# Shaping a nanobody against the loops of flavodoxin

How does a binder grip a set of loops in which acidic side chains lie among hydrophobic ones? Carboxylates are comfortable in water and need charged or hydrogen-bonding partners when covered, while nonpolar groups need a close fit. Such a site on a Bacteroidota flavodoxin is the target here, and the binder is a nanobody. All structures and outcomes below are computed, and none rests on a binding measurement.

Target: MSKIGLFFGPEKGSVHRAAEKVAAAIGEDQVDMISVNNATASDLEKYDKIIFGISTVGKETWDSEYSNTDWAKFFPEVSKAAYKGQVVAIFGLGDHITYPEHFVNAIGRLAKELMKQNVKLVGSVSPEGYEFDDSEALIDGQFAGLPLDEDFEPELTDERIAAWLQSIQPDFGF

Starting nanobody: DVQLQASGGGSVQAGGSLRLSCVASQNISSFYGVGWYRQVPGSQRERVALIKRDEIIYAGSVEGRFTISRDNAKNSIYLQMNNLKPEDSAVYYCRAAGRRFYWGQGTQVTVSS

Predicted complex (target, then binder):
């Protein structure tokens, strides 16, 4: 019985708490929670089933460089990993008030990289129910992963996670 | 649902000042953020200034020249624009942002050289 690898970052913040909610809703005995801090491509290769938890790089309008160094270091490892048809899903934090023109762009950038890889990316989400101006995470009219807004809509997080997990359960087997 | 009425635009010479006002039909303190955007014909709308909770954010091109403020008693949002430049010419829109976004009708600002 293989566990799900839940790779998240940064630690000790909103994405970590969201990752804990996801792991608890799946069943903590079925999930290895792995901080992306010092995680490598070989860590990714251990899992047949992967969930990524990413924070929005909140300065993309005014600054082209990522402010989250953990994900900046880990993103090349995602590209290096030798995938063998892993089932993959993404959730990510966004702030629709501050960054409505770049809402959850990190989900989109990670999804586009994963689409080049030998993986099965699942867990797309309808943009209905979200207010924003534009997003790189919209691929064929759907968010390529689950957006969560812990800054301004934290009361919606539990129901968003529950619906999303129900949608990916057939592929993940939990 | 929520109505926003923007005003205060006009024509000025470069170096001049204008003050924009935006009056909301509902209590502006109930929104997560309030701000000003501008649009030049043929371009996308860009954010000029945002008040969210305790933080104010300006576009780099206007920082030091523009000041956003609000008066909750008057349900009003203001944009004081000083040292105006021709590149500031645009239609200016106020926005109130919560679970949904509400836009004011634009007010034209024209800065001649």
């Amino acid at each position: 019985m293989s566990k799900i690898g839940l790779f998240f970052g940064p630690e000790k913040g909103s994405v970590h708490r969201a990752a804990e909610k996801v792991a608890a809703a799946i069943g903590e005995d079925q999930v290895d929670m792995i901080s992306v801090n010092n995680a490598t491509a070989s860590d990714l290769e251990k899992y047949d089933k992967i969930i990524f938890g990413i924070s929005t790089v909140g300065k993309e309008t005014w600054d082209s460089e990522y402010s989250n160094t953990d994900w900046a270091k880990f993103f090349p490892e995602v590209s290096k990993a030798a995938y063998k048809g892993q089932v993959v899903a993404i959730f990510g934090l966004g702030d629709h008030i501050t960054y409505p023109e770049h809402f959850v762009n990190a989900i989109g950038r990670l999804a586009k990289e994963l689409m080049k890889q030998n993986v099965k990316l699942v867990g797309s989400v309808s943009p209905e129910g979200y207010e924003f101006d534009d997003s790189e995470a919209l691929i064929d009219g759907q968010f390529a992963g689950l957006p969560l807004d812990e800054d301004f809509e934290p009361e919606l997080t539990d129901e968003r996670i529950a619906a999303w997990l129900q949608s990916i359960q057939p592929d993940f087997g939990f | 649902d929520v109505q926003l009425q923007a005003s205060g635009g006009g024509s000025v010479q470069a170096g001049g000042s204008l003050r924009l006002s935006c009056v909301a039909s509902q209590n502006i303190s109930s929104f997560y953020g309030v701000g000003w955007y501008r649009q030049v014909p043929g371009s996308q709308r860009e954010r000029v200034a945002l008040i969210k909770r305790d933080e104010i954010i300006y576009a780099g091109s206007v920082e030091g020249r523009f000041t956003i403020s609000r008066d909750n008693a008057k349900n009003s949002i203001y944009l004081q624009m000083n040292n105006l430049k021709p590149e500031d010419s645009a239609v200016y829109y106020c926005r109130a942002a919560g679970r949904r976004f509400y836009w004011g009708q634009g007010t034209q600002v024209t800065v001649s050289s």

Numbering runs sequentially along each chain and follows no antibody scheme. Substitutions always refer to the nanobody, whose binding loops are CDR1, CDR2 and CDR3.

In the starting model, the nanobody's K52, R95 and R99 form salt bridges with the target's D95, D133 and E153, respectively. Its R47 and R53 donate hydrogen bonds to the target's backbone, and its Y32 and F101 rest against the loops. Each mutant is made from, and compared with, the best design so far, initially this one.

## L50P + R100F

What happens with proline in CDR2 and phenylalanine in CDR3? The predicted effect is strongly negative. The nanobody's L50 only grazes the target's I97 and T98, and its R100 only grazes E131, yet the mutant has no reliable placement on the target. Such faint contacts do not explain the result. Proline may distort the backbone, but either substitution could be responsible.

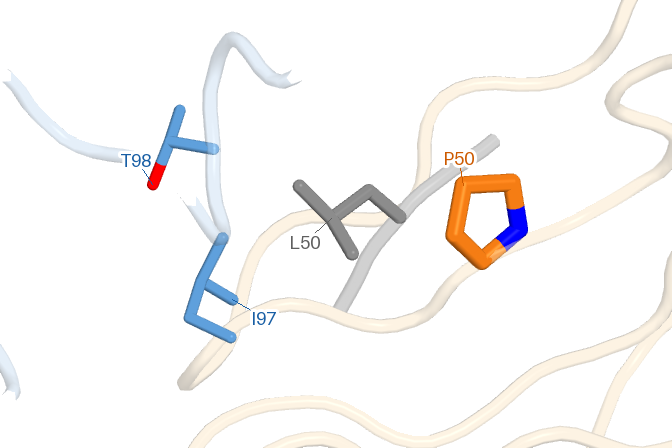
L50P near the target's I97 and T98, with the old side chain gray, the new one orange and target residues blue. Dashes in these pictures mark polar contacts in a single prediction; some don't hold up in repeat predictions, and the text doesn't count them.

## R95G

How does glycine fare in place of this CDR3 arginine? It has a large negative predicted effect. The side chain that pairs with the target's D133 disappears, and the modelled binding mode becomes uncertain. Glycine also loosens a backbone, so the cause may be flexibility as well as lost charge.

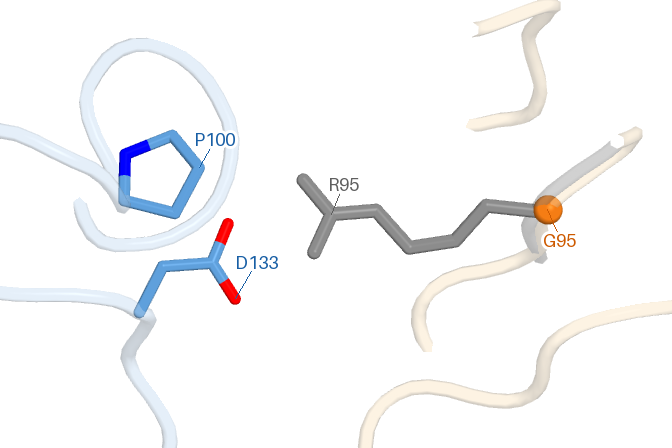
R95G, laid onto the earlier design's pose, with the target's P100 and D133.

## K52R + F101Y

What about a conservative substitution in each of CDR2 and CDR3? Together their predicted effect is negative. The nanobody's R52 keeps the lysine's contacts with the target's D95, T98 and F152, and Y101 adds hydrogen bonds to the backbone of the target's H96 and E131. Meanwhile, the nanobody's R99 trades E153 for E155 on the target. The contacts offer no clear culprit, and extra hydrogen bonds evidently guarantee no gain.

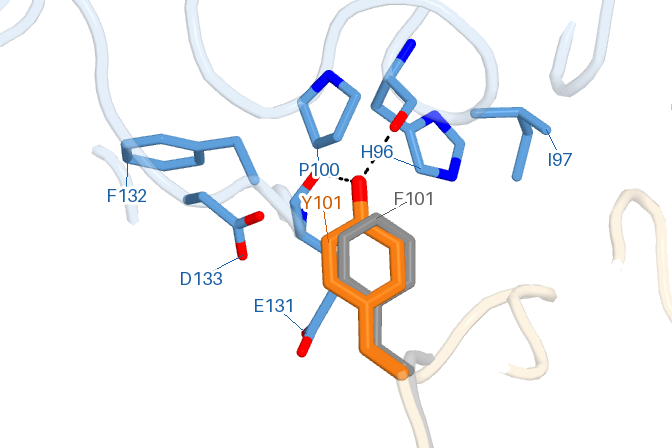
F101Y among the target's H96, P100, E131 and F132.

## F101W

Does tryptophan suit this CDR3 position? The predicted effect is heavily negative. The nanobody's F101 nestles among the target's H96, P100, E131 and F132, whereas the tryptophan mutant cannot be positioned with confidence. The larger double ring probably does not fit that space.

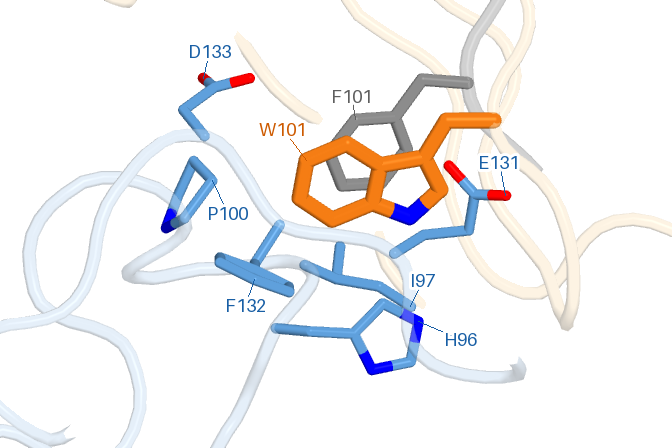
F101W beside the target's H96, P100, E131 and F132.

## Y32F + K52L

What follows when CDR1 and CDR2 each become less polar? A large negative effect is predicted, with no dependable model of the complex. The nanobody's Y32, which lies against the target's H96, I97 and F152, loses only its hydroxyl. Its K52 loses the amino group that bonds to the target's D95 and T98. That looks more drastic, but this pair cannot separate the two.

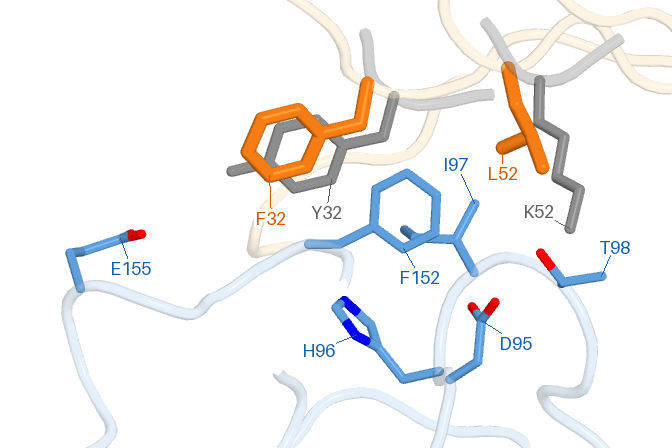
Y32F + K52L with the target's D95, H96, I97, T98 and F152.

## R99L

Can leucine stand in for this CDR3 arginine? Its predicted effect is sharply negative, and the binding mode is left unresolved. The nanobody's R99 lies along the target's L156 and pairs with E153, although it also sits near the like-charged R160. Leucine would remove that repulsion, but the arginine's reach and salt bridge seem to matter more.

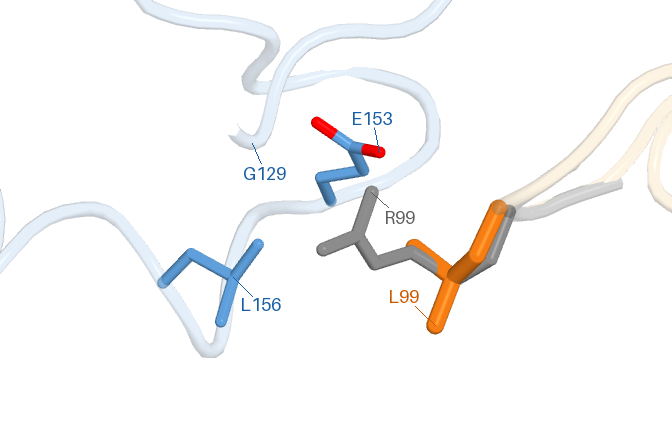
R99L near the target's E153 and L156.

## K52L

What does this CDR2 substitution do alone? The predicted effect is strongly negative, again without a credible placement, so K52L needs no help from Y32F to cause the decline. Leucine could offer nonpolar surface to the target's T98 and F152, but it can neither pair with D95 nor hydrogen-bond to T98. Covering those polar groups without a partner is probably costly.

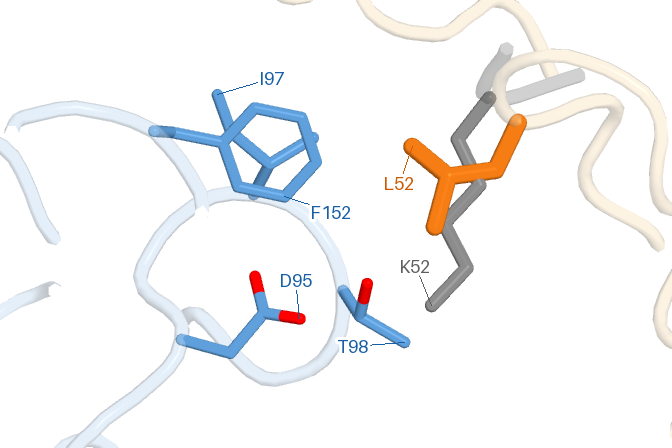
K52L with the target's D95, T98 and F152.

## Y32N + R95Q

How do amides fare in CDR1 and CDR3? The predicted effect is about neutral, and the starting design remains the best so far. The nanobody's N32 still touches the target's I97 and F152 but not H96, and Q95 finds no lasting partner. The nanobody's G98 loses its backbone hydrogen bond to H96, while its L50 and A97 settle against the target's I97.

The salt bridge to D133 is therefore dispensable in this combination. Perhaps glutamine preserves a loop shape that glycine cannot, or N32 offsets the loss.

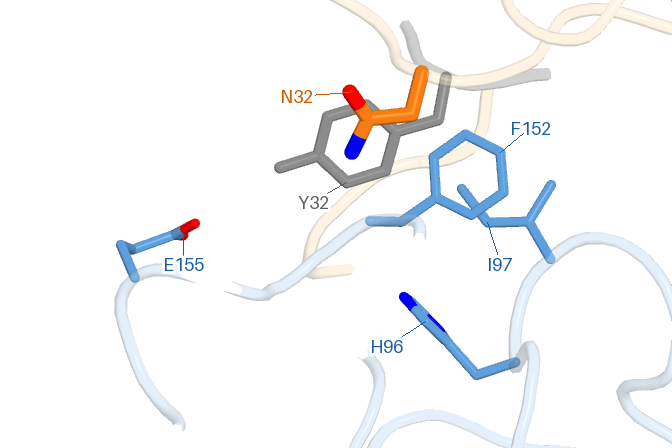
Y32N near the target's H96, I97 and F152.

## L50R + F101M

What comes of arginine in CDR2 with methionine in CDR3? The pair has a large negative predicted effect, leaving the complex poorly defined. Arginine brings bulk and charge near the target's I97 and T98, while methionine puts a flexible chain where a flat ring met H96 and F132. Either could spoil the fit.

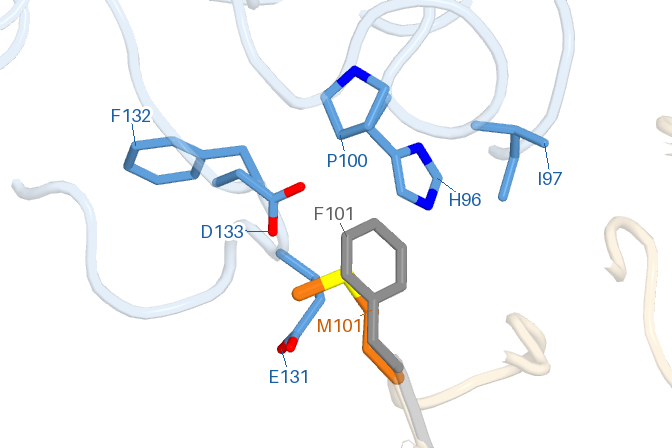
F101M, laid onto the earlier design's pose, with the target's H96, P100, E131 and F132.

## R95V + F101S

What if two CDR3 side chains shrink? The effect is predicted to be strongly negative, and no trustworthy arrangement emerges. Valine cannot pair with the target's D133, and serine would leave much of the space by H96, P100 and F132 empty. The missing ring is a plausible cause, though valine may contribute.

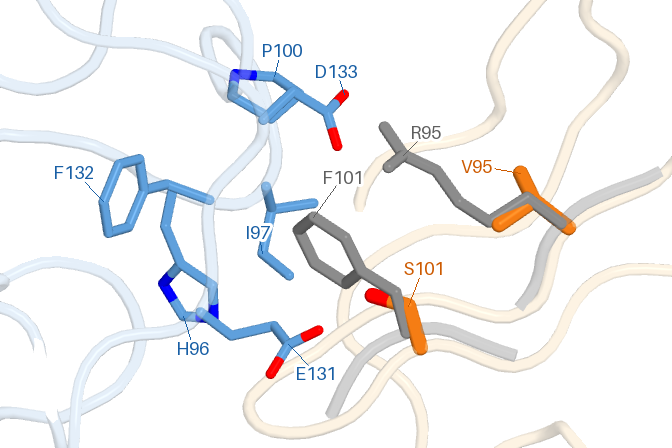
R95V + F101S, laid onto the earlier design's pose, with the target's H96, P100, F132 and D133.

## G98S + R99S

How do neighboring serines in CDR3 perform? Their predicted effect is very negative, with the nanobody's position in doubt. Its G98 hydrogen-bonds through the backbone to the target's H96, and a side chain may disturb that geometry. Its S99 lacks the charge and length to pair with the target's E153, echoing R99L.

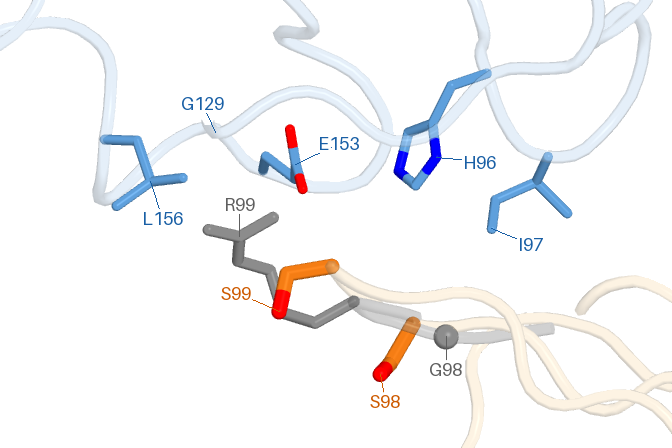
G98S + R99S near the target's H96, E153 and L156.

## G98R + R99F

What if arginine moves one place earlier and phenylalanine follows it? The predicted effect is negative by a wide margin, and the model settles on no convincing complex. Net charge is unchanged, but the partner of the target's E153 is replaced, and a bulky side chain occupies the glycine's place by H96. Where a charge sits may matter more than the total.

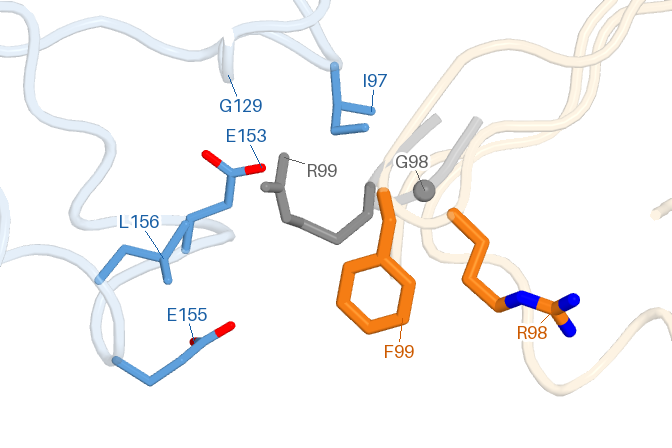
G98R + R99F, laid onto the earlier design's pose, with the target's I97, E153 and L156.

## R99K + F101L

Is it enough to keep one CDR3 position basic and another hydrophobic? Here the predicted effect is strongly negative, and the binding geometry is uncertain. Lysine could in principle pair with the target's E153, but it lacks arginine's broad, flat end. Leucine offers no aromatic face to the target's H96 and F132. Their separate costs are unknown.

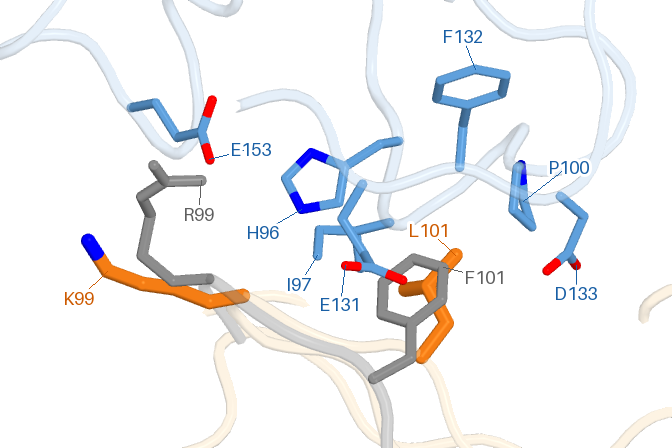
R99K + F101L with the target's H96, P100, F132 and E153.

## Y32N + F101Y

What happens when these two earlier substitutions meet? The predicted effect is positive, and this mutant becomes the best design so far. The nanobody's N32 keeps the target's I97 and F152 but releases H96, which also loses its hydrogen bond from the nanobody's G98. Y101 retains the ring's contacts, extends to the target's D133, and hydrogen-bonds to H96 and the backbone of E131.

Tyrosine may be taking over as the partner of H96. Neither substitution is tested alone, so the credit belongs to the pair.

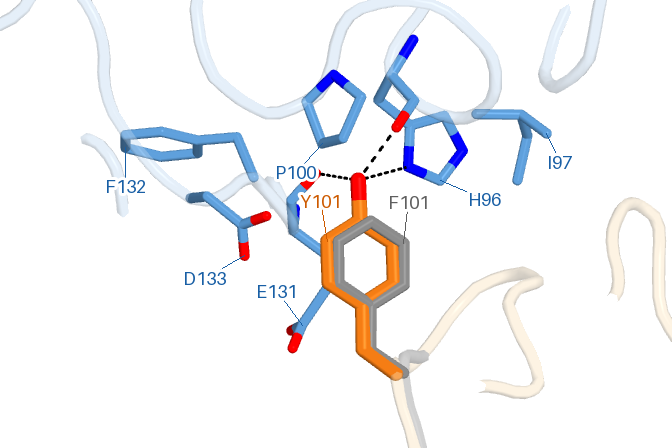
F101Y among the target's H96, P100, E131, F132 and D133.

## N32R + G98D

How does this new design respond to opposite charges in CDR1 and CDR3? A large negative effect is predicted, with no reliable placement. Arginine replaces a compact residue against the target's nonpolar I97 and F152. Aspartate brings negative charge to an already acidic site, at a spot where glycine just brushes the target's H96 and I97. Either change could be unwelcome.

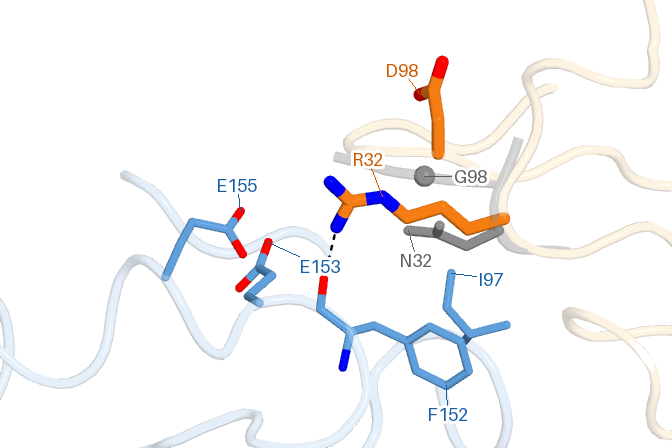
N32R + G98D near the target's I97, F152, E153 and E155.

## N32P + Y101F

What about proline in CDR1 with a return to phenylalanine in CDR3? The predicted effect is positive, and both are carried forward. The nanobody's P32 lies against the target's I97 and F152. Its F101 gives up the tyrosine's hydroxyl bonds but keeps the ring contacts and has a backbone hydrogen bond to the target's E131.

Elsewhere, the nanobody's R95 leaves D133 for the backbone of the target's I97, and its L50 and A97 meet the target's T98 and I97, respectively. Proline may suit the nonpolar patch and stiffen CDR1, although its share of the gain is not isolated.

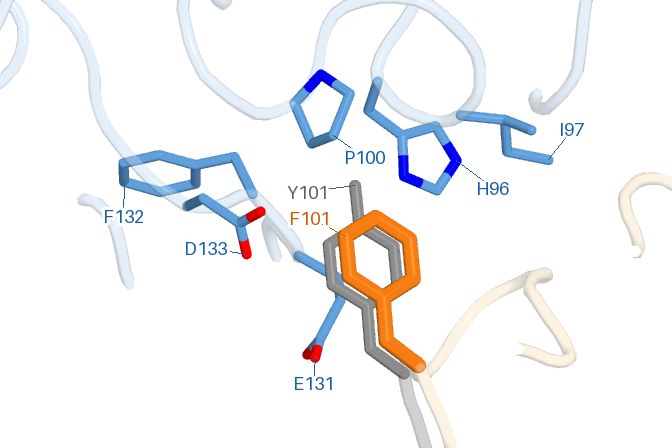
Y101F beside the target's H96, P100, E131 and F132.

## G33Y + F101K

What results from adding a ring to CDR1 and swapping one in CDR3 for lysine? The predicted effect is strongly negative, and the complex becomes ill-defined. The nanobody's G33 only skims the target's I97, but tyrosine may need more room than is available. Lysine could be drawn to the target's E131 or D133, yet it cannot reproduce a ring's fit against H96 and F132. Either may be at fault.

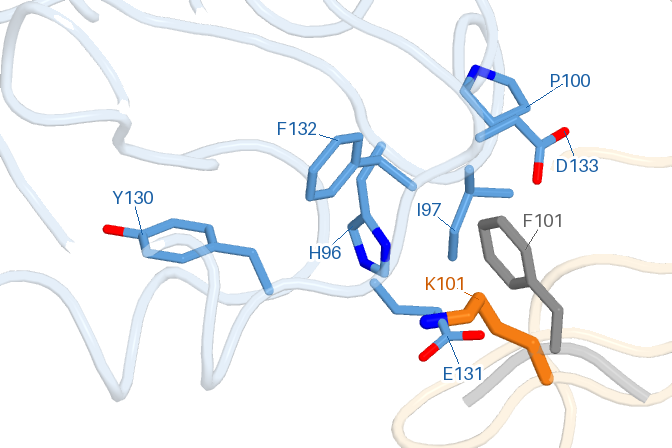
F101K, laid onto the earlier design's pose, with the target's H96, E131, F132 and D133.

## A97L

How does a larger aliphatic side chain fare at this CDR3 position? Its predicted effect is positive, and the substitution is kept. Like alanine, leucine touches the target's I97, probably covering more of its hydrophobic surface. The nanobody's R95 also leaves that residue's backbone and regains its salt bridge with the target's D133. The gain belongs to A97L, whether through packing, this rearrangement or both.

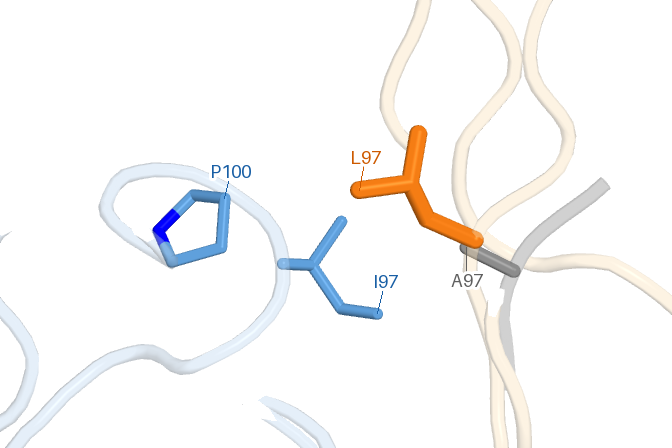
A97L with the target's I97 and P100.

## What this target wants from a binder

The best design overall differs from the start by Y32P + A97L. It is predicted to be far better than the starting nanobody, and its interface is modelled with confidence.

Final nanobody: DVQLQASGGGSVQAGGSLRLSCVASQNISSFPGVGWYRQVPGSQRERVALIKRDEIIYAGSVEGRFTISRDNAKNSIYLQMNNLKPEDSAVYYCRALGRRFYWGQGTQVTVSS

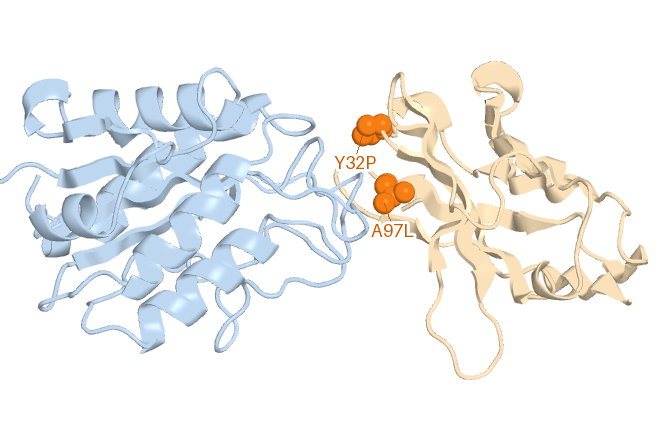
The whole final complex, with the target pale blue, the nanobody pale orange and the side chains changed from the start as orange spheres.

The predictions favor close nonpolar contact around the target's I97, supplied by the nanobody's L97 and by a compact P32 that also meets F152. At nanobody position 101 they favor a single aromatic ring against the target's H96, P100, E131 and F132. Phenylalanine serves there, as can tyrosine in the right company.

They also favor well-placed positive charges, particularly the nanobody's K52 against the target's D95 and T98. Its R95 pairs with the target's D133, though that bridge is not always needed. Its R99 is worth keeping because every mutant replacing it fares far worse, even though it is not among the final model's main contacts. The nanobody's R47 and R53 hold the backbone of the target's T98 and D151, but neither is tested by substitution.

The clearest things to avoid in the nanobody are leucine at 52 or 99, glycine at 95 and tryptophan at 101. On the weaker evidence of paired substitutions, the predictions also discourage nonaromatic residues at 101, proline or arginine at 50, and replacing the glycines at 33 and 98.